# A nanobody on the strands and loops of a cupin

The surface this nanobody covers is a stretch of beta strands and neighbouring loops, where hydrophobic side chains mix with polar and charged ones. It belongs to a cupin domain-containing protein from Verrucomicrobiota. All structures and binding effects here are predictions, and they may be mistaken.

Target sequence: MPTAAEIIATLKLEPLPNEGGFFRQTYVSTPILANGRAAGTAIYFLITPDGFSALHLLETDEIWHFYAGDPVEHVMLDDYFDLNEKHILGSDPTAGQHPQLIVPPHYWQGARLAPGPQTHGWALLGCTMSPGWDEQEFKLGDRDTLIAQFPAWASDIRALTR

Starting nanobody: EVQLVESGGGQVETGGSLRLSCQASGSNFENYNLAWFRQRPGKEREFVATIIAINGAITYGSSVKGRFTISRDNAKSTVYLQMNSLKPEDTAVYYCYAFRGKIASWGQGTQVTVSS

In silico complex, binder last:
């Protein structure tokens, strides 16, 4: 089994500032929209114990694609209707895992290796956006602000903020 | 992350030409997708041109297509915007933009003024 370090070197991944984890952009669509935003983008994304995806907000759909490694716990906190969800990204849909997960806009979202036994100590995923990622829509979640807004989710928020 | 500094702005007559430069500092310039945006007086920032690192694809905004040319020189960590057949409506602050995955940077802008 490859280590996280071997995957990072082979796929030429780099640390992702603020959100965390390791990434590399693999795709920018040929079509560019009238506002200059790509019609779509894709990255490799690698989660490690310390390199989790901290809670953040996007104004565009994001799709997570599970490729390999340990299952990933993904948390969605709904900014409007308090329809909060937790899902496991993984390769076995018969065990309730999601190989693909769609995150609508305006959810606070974060992801980490699922609690419990870990075989690999990492998870390799893809993240796609349509339209493509745009810096102006990204907001990093603040721990105290999010706990005040979602007090029933305080332990998950602490696990998914820095 | 890269820092971007634009230059080459100034005043020019209708029908004239200008070349904007955007010098990047930092690492990984060759992997950044590069773009020019502009903000005309009283208008929102609008797309001018982009050049994608992975495949070299170039796209222009409809108002500048055929008149403007984006290019890059990775050895000099520089992106250019050649602006020909300038019109008064091209008067704007021009911004350099670089992005790569979830990393992005904006320049401070350079003023272009096209007089009639």
């Amino acid at each position: 089994m490859p280590t996280a370090a071997e995957i990072i070197a082979t796929l030429k991944l780099e640390p992702l500032p603020n959100e965390g984890g390791f990434f590399r952009q693999t795709y920018v669509s040929t079509p560019i929209l009238a506002n200059g935003r790509a019609a779509g983008t894709a990255i490799y994304f690698l989660i490690t114990p310390d390199g989790f995806s901290a809670l953040h907000l996007l104004e565009t759909d994001e799709i997570w694609h599970f490729y390999a490694g340990d299952p990933v716990e993904h948390v969605m906190l709904d900014d409007y209707f308090d329809l909060n969800e937790k899902h496991i990204l993984g390769s076995d849909p018969t065990a309730g895992q999601h190989p693909q997960l769609i995150v609508p806009p305006h959810y606070w979202q974060g992801a980490r290796l699922a609690p419990g036994p870990q075989t690999h100590g990492w998870a390799l995923l893809g993240c796609t956006m349509s339209p493509g990622w745009d810096e102006q829509e990204f907001k990093l979640g603040d721990r105290d602000t999010l706990i005040a807004q979602f007090p029933a989710w305080a332990s998950d928020i602490r696990a998914l903020t820095r | 992350e890269v820092q971007l500094v634009e230059s080459g702005g100034g005043q020019v007559e209708t029908g004239g030409s200008l070349r904007l430069s955007c010098q990047a500092s930092g690492s990984n310039f060759e992997n950044y997708n590069l773009a020019w945006f502009r903000q005309r007086p009283g208008k929102e920032r609008e797309f001018v041109a982009t050049i994608i690192a992975i495949n070299g694809a170039i796209t222009y905004g409809s108002s500048v297509k055929g008149r403007f040319t984006i290019s890059r020189d990775n050895a000099k960590s520089t992106v250019y915007l050649q602006m020909n057949s300038l019109k008064p409506e091209d008067t704007a602050v021009y911004y350099c933009y670089a992005f790569r995955g979830k990393i992005a940077s904006w320049g401070q802008g350079t003023q272009v003024t096209v007089s009639s």

Residues are numbered sequentially along each chain, not by an antibody scheme. The nanobody's binding loops are CDR1, CDR2 and CDR3. The starting design, which the model cannot place reliably on the target, begins as the best design so far.

## The binding loops

Trial 1 makes Tyr97Gly and Gly101Ser in CDR3, and the result is less likely to bind, by the model. An aromatic ring goes and a small hydroxyl side chain arrives, but neither design has a dependable pose to explain the loss.

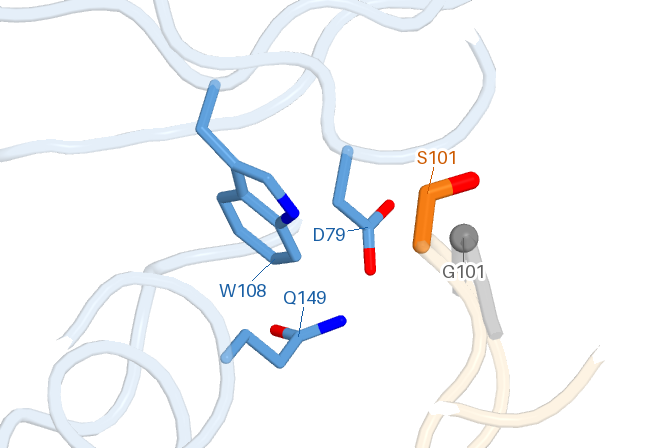
Gly101Ser near target Asp79, Trp108 and Gln149, with the old binder overlaid on the new pose, the old residue gray, the new orange and the target blue. The close-ups each come from a single predicted structure, whose polar contacts are dashed; the text goes by what most predictions agree on, which may be fewer bonds.

Trial 2 pairs Ile52Thr in CDR2 with Arg100Gln in CDR3, which also lowers the predicted chance of binding. The changes remove hydrophobic surface and a positive charge, and the placement stays uncertain.

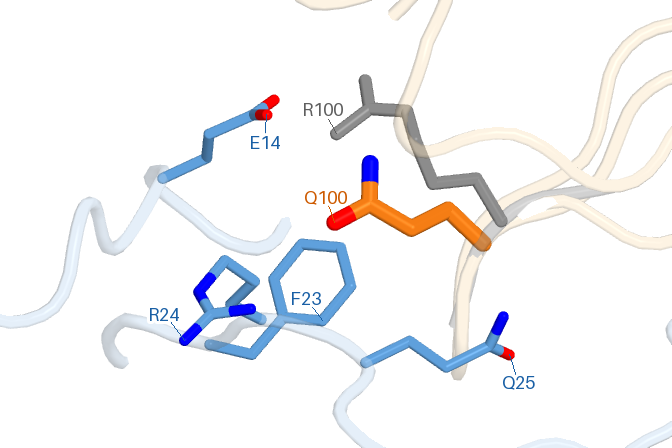
Arg100Gln with target Glu14, Phe23, Arg24 and Gln25.

With Ile54Asn in CDR2 and Lys102Val in CDR3, trial 3 is less likely to bind, by the model. One loop becomes more polar and the other loses a charge, with no trustworthy contacts to show which matters.

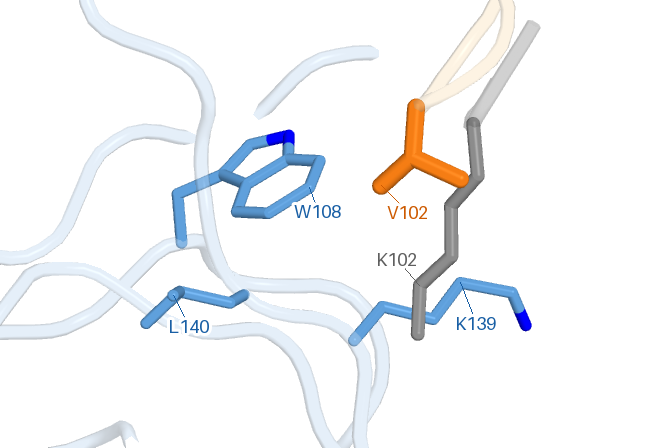
Lys102Val near target Trp108, Lys139 and Leu140, with the old binder overlaid on the new pose.

Trial 4 tries Asn55Leu in CDR2 and Arg100Tyr in CDR3, and the model finds binding less likely. These more hydrophobic side chains do not settle the nanobody on a site.

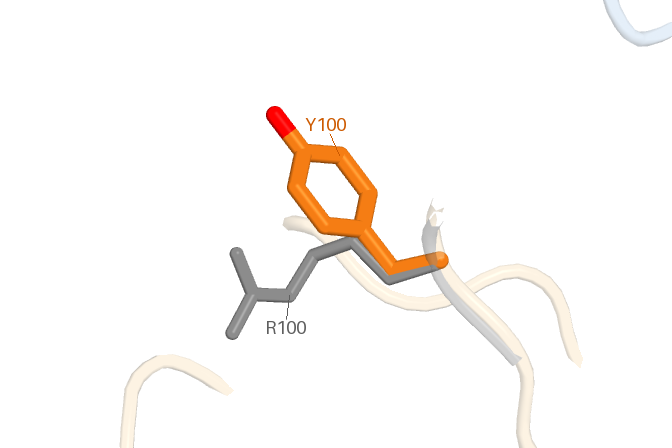
Arg100Tyr, with the old binder overlaid on the new pose and no target residue near enough to draw.

Ile52Leu in CDR2 and Ile103Leu in CDR3 make trial 5 less likely to bind, by the model. Only side-chain branching differs, and the poses are too uncertain to offer a reason. The starting design remains the best so far.

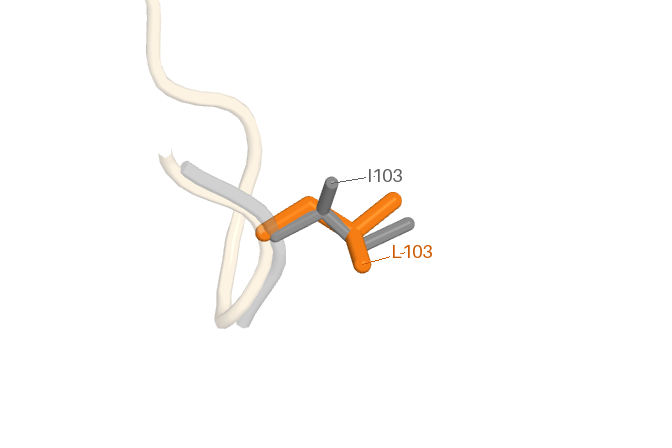
Ile103Leu, with the old binder overlaid on the new pose and no target residue close by.

## The target's loops and their neighbouring strands

Trial 6 combines Asn28Phe in CDR1 with Tyr97Lys in CDR3. It is more likely to bind, by the model, and becomes the best design so far. A defined pose appears, in which binder Lys97 forms salt bridges with Asp134 and Glu135 on a target loop. Binder Phe28 makes no consistent contact. A long, positive side chain suits that acidic loop, so the lysine is the more plausible cause, although the changes are not tested separately.

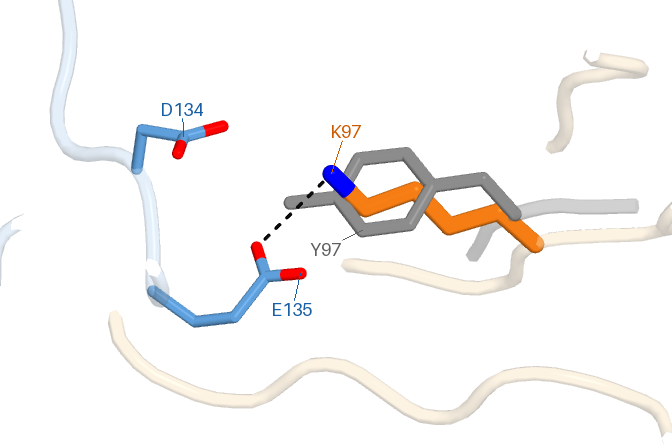
Tyr97Lys with target Asp134 and Glu135.

Trial 7 adds Ile54Ala in CDR2 and Ala104Phe in CDR3, and predicted binding becomes far less likely. Beforehand, binder Ile54 rests on the target strand at Gln25, Thr26 and Tyr27, while binder Ala104 sits against target Glu135. Afterwards the pose is unreliable. Shortening the isoleucine may remove useful packing, and a phenyl ring may be too bulky and nonpolar beside the glutamate.

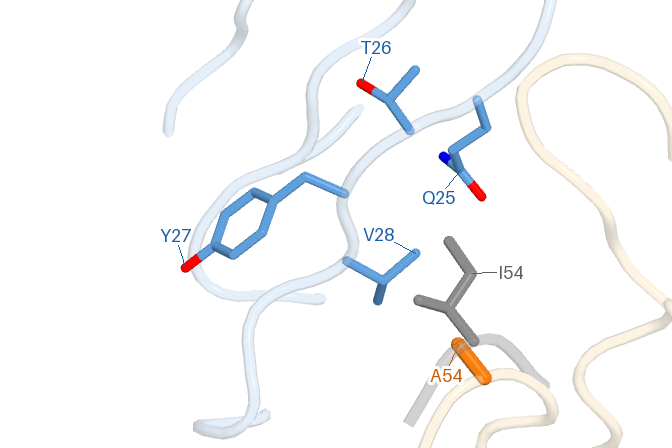
Ile54Ala with target Gln25, Thr26, Tyr27 and Val28.

In trial 8, the CDR3 changes Lys97Tyr and Lys102Leu leave the design far less likely to bind, by the model. Binder Lys97 had paired with the acidic loop. Binder Lys102 had lain along target Leu16, Ile43 and Trp133 while forming salt bridges with Glu19 and Glu62. Lysine suits such a mixed site because its hydrocarbon stem ends in a charge, whereas leucine offers only hydrocarbon. The model now loses the pose, probably because charge pairing is gone, though each lysine's share is unknown.

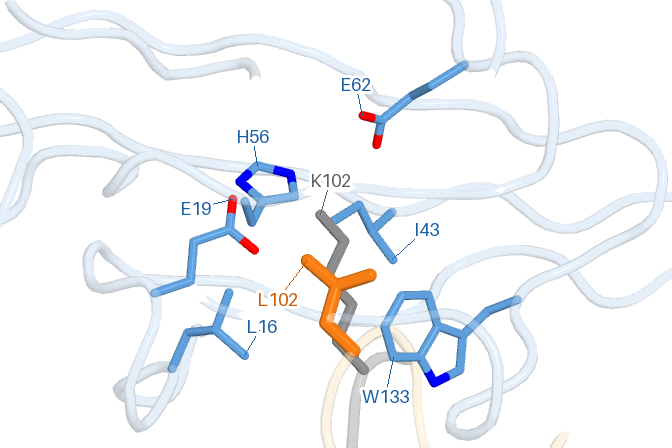
Lys102Leu among target Leu16, Glu19, Ile43, His56, Glu62 and Trp133.

Trial 9 changes CDR2 with Thr50Glu and Thr59Asn, making binding less likely in the prediction. Both threonines had touched target Ile32, and no dependable pose survives their replacement. Threonine's methyl group is presumably a better neighbour for isoleucine than a carboxylate or an amide. The trial 6 design stays in place.

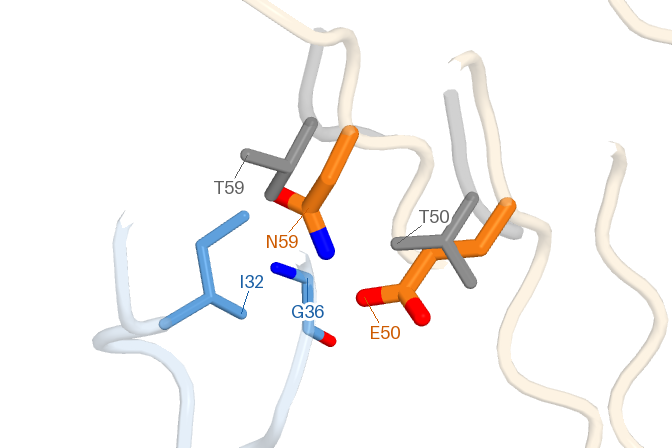
Thr59Asn and Thr50Glu with target Ile32 and Gly36.

## Around target Glu14 and Gln25

Trial 10 brings Phe28Tyr in CDR1 and Arg100Gln in CDR3. The model rates it more likely to bind, and both changes carry forward. Binder Tyr28 lies against target Glu14 and Pro15, where phenylalanine had no lasting contact. Binder Gln100 trades arginine's salt bridge with target Glu14 for a hydrogen bond, fits against Phe23 and Gln25, and hydrogen bonds to the Gln25 backbone.

These gains seem to outweigh the contacts lost: binder Thr50 with target Ile32, binder Lys97 with target Asp134, and the binder Gly101 backbone hydrogen bond to target Gln25. Arg100Gln was also part of the setback in trial 2, so its value may depend on the surrounding sequence, or its partner changes may decide both outcomes.

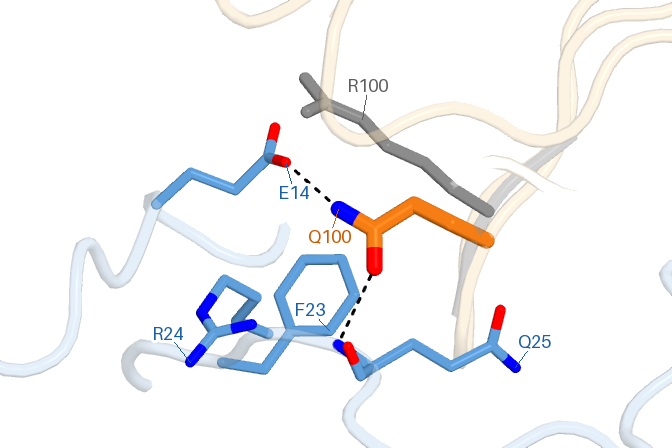
Arg100Gln beside target Glu14, Phe23, Arg24 and Gln25.

After Ala53Gly in CDR2 and Gly101Pro in CDR3, trial 11 is about as likely to bind as before, by the model. Binder Gly53 grazes target Gln25, where alanine had no stable contact. Binder Gly101 had only brushed the target, while proline presses against its Gln25, Thr41 and Ile43. CDR1 also gains contacts with target Glu14, Arg24 and Gln25. The added contacts do not explain the flat result, and neither change is kept.

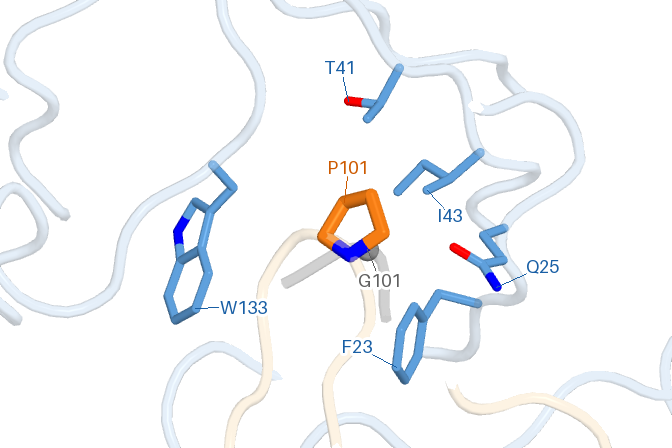
Gly101Pro with target Phe23, Gln25, Thr41, Ile43 and Trp133.

Trial 12 makes Asn31His in CDR1 and Ala104Ser in CDR3, raising the predicted likelihood of binding and giving a new best design so far. Binder His31 keeps asparagine's hydrogen bond to target Glu14, and also lies against Lys12 and Arg24. Binder Ser104 hydrogen bonds to target Glu135, which alanine merely touched. Either change could be responsible, though a small hydrogen-bond donor plausibly suits this glutamate better than the phenylalanine of trial 7.

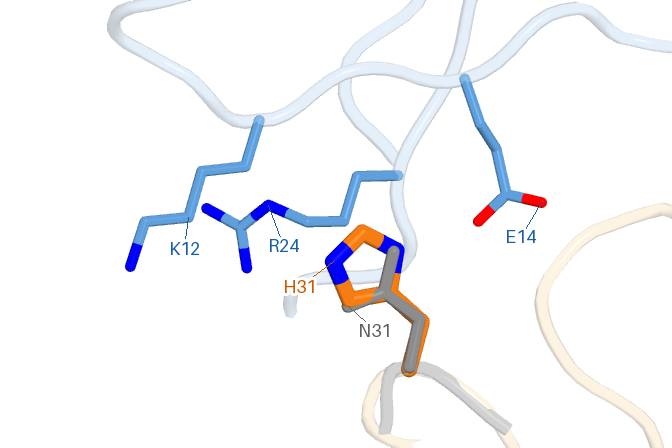
Asn31His with target Lys12, Glu14 and Arg24.

## CDR side chains along the strands

Trial 13 alters CDR1 with Tyr28Asp and Tyr32Val, and is less likely to bind, by the model. Binder Asp28 gains a salt bridge with target Arg24, but puts a negative charge beside Glu14, where tyrosine had rested. Binder Val32 loses its predecessor's light touch on that glutamate. Binder Gln100 gains a hydrogen bond to target Arg24, while binder His31 lets go of target Lys12 and Glu14. Repulsion and lost packing probably cost more than the new bonds return.

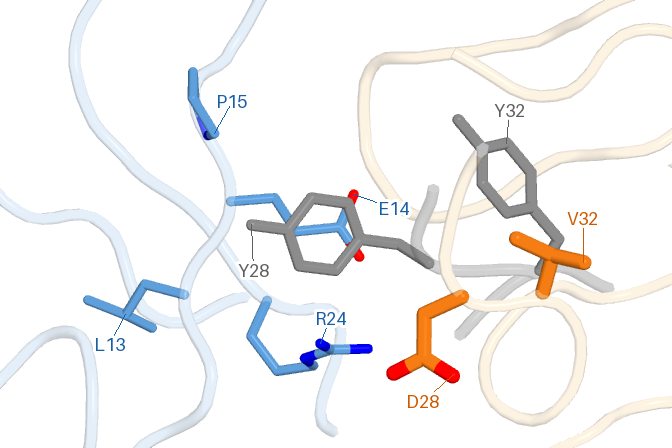
Tyr28Asp and Tyr32Val with target Leu13, Glu14, Pro15 and Arg24.

The model finds binding less likely with trial 14's CDR3 changes, Gly101Ala and Ile103Leu. Binder Leu103 covers target Pro17 and Phe23, as isoleucine did. Binder Ala101 adds a backbone hydrogen bond to target Gln25 and meets Thr41. However, binder Gln100 loses its packing against target Gln25, as does binder Lys102 against target Trp133. Small changes in shape may be nudging these neighbours out of position.

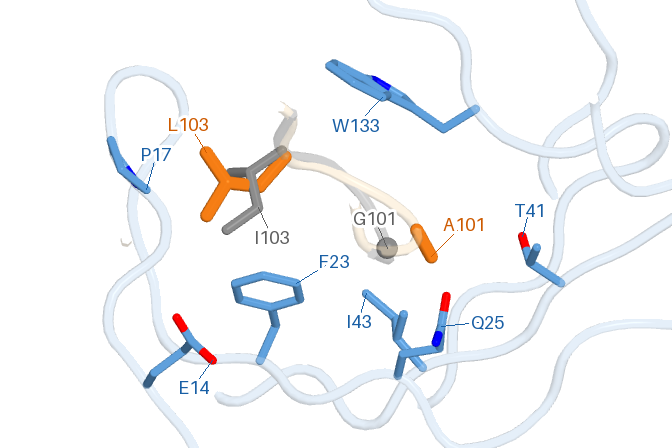
Ile103Leu and Gly101Ala with target residues including Pro17, Phe23, Gln25, Thr41 and Trp133.

Trial 15 pairs Tyr28Ser in CDR1 with Ile52Thr in CDR2 and is far less likely to bind, by the model. Binder Ser28 replaces tyrosine's packing against target Glu14 with a hydrogen bond, and binder Thr52 still meets target Val28. The binder's Gly101 backbone gains a hydrogen bond to target Gln25, but binder Gln100 loses its bonds to target Glu14 and the Gln25 backbone. Smaller side chains may support the interface less well, with the cost showing up in another loop.

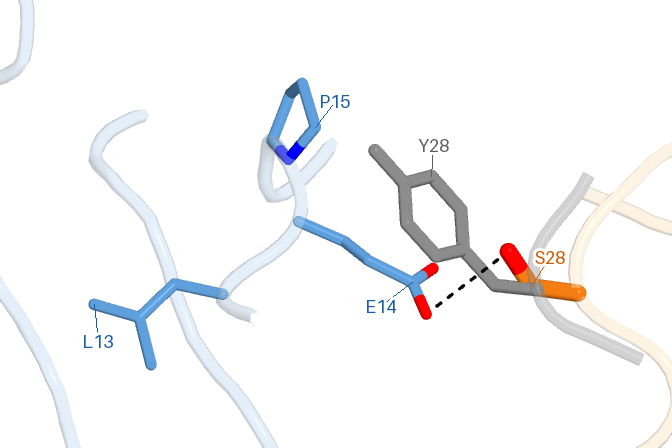
Tyr28Ser with target Leu13, Glu14 and Pro15.

## The whole interface

The overall best design comes from trial 12 and differs from the start by Asn28Tyr, Asn31His, Tyr97Lys, Arg100Gln and Ala104Ser. By the model, it is far more likely to bind than the starting nanobody, though confidence in its interface is moderate.

Final nanobody: EVQLVESGGGQVETGGSLRLSCQASGSYFEHYNLAWFRQRPGKEREFVATIIAINGAITYGSSVKGRFTISRDNAKSTVYLQMNSLKPEDTAVYYCKAFQGKISSWGQGTQVTVSS

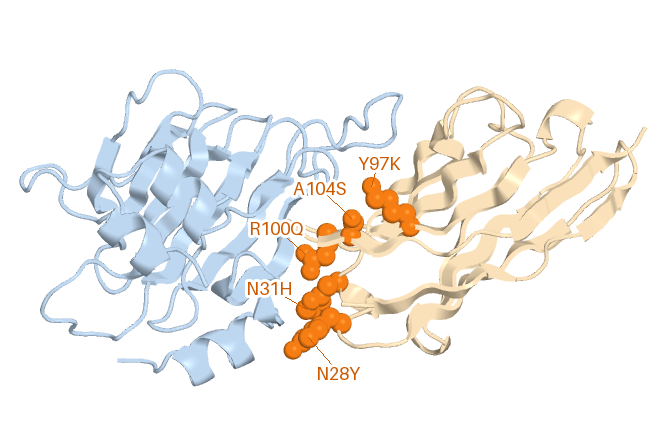
The final complex, with the target pale blue, the binder pale orange and side chains that differ from the start as orange spheres.

The predictions favor a CDR3 that complements the target's acidic residues. Binder Lys97 and a small donor at 104 face target Glu135, helped by framework Trp106. Binder Lys102 crosses a hydrophobic patch to reach target Glu19 and Glu62.

Along the strands, they favor packing combined with hydrogen bonds: binder Tyr28 and His31 around target Glu14, and binder Gln100 linking that glutamate to the target's Gln25 backbone. The binder's isoleucines at 52, 54 and 103 and its threonine at 59 supply nonpolar contact.

They disfavor designs that remove the lysines, put an acidic or small residue at binder position 28, add bulk at 104, or make CDR2's packing residues smaller or more polar. Because every trial changes a pair of residues, each of these single-position preferences remains an inference.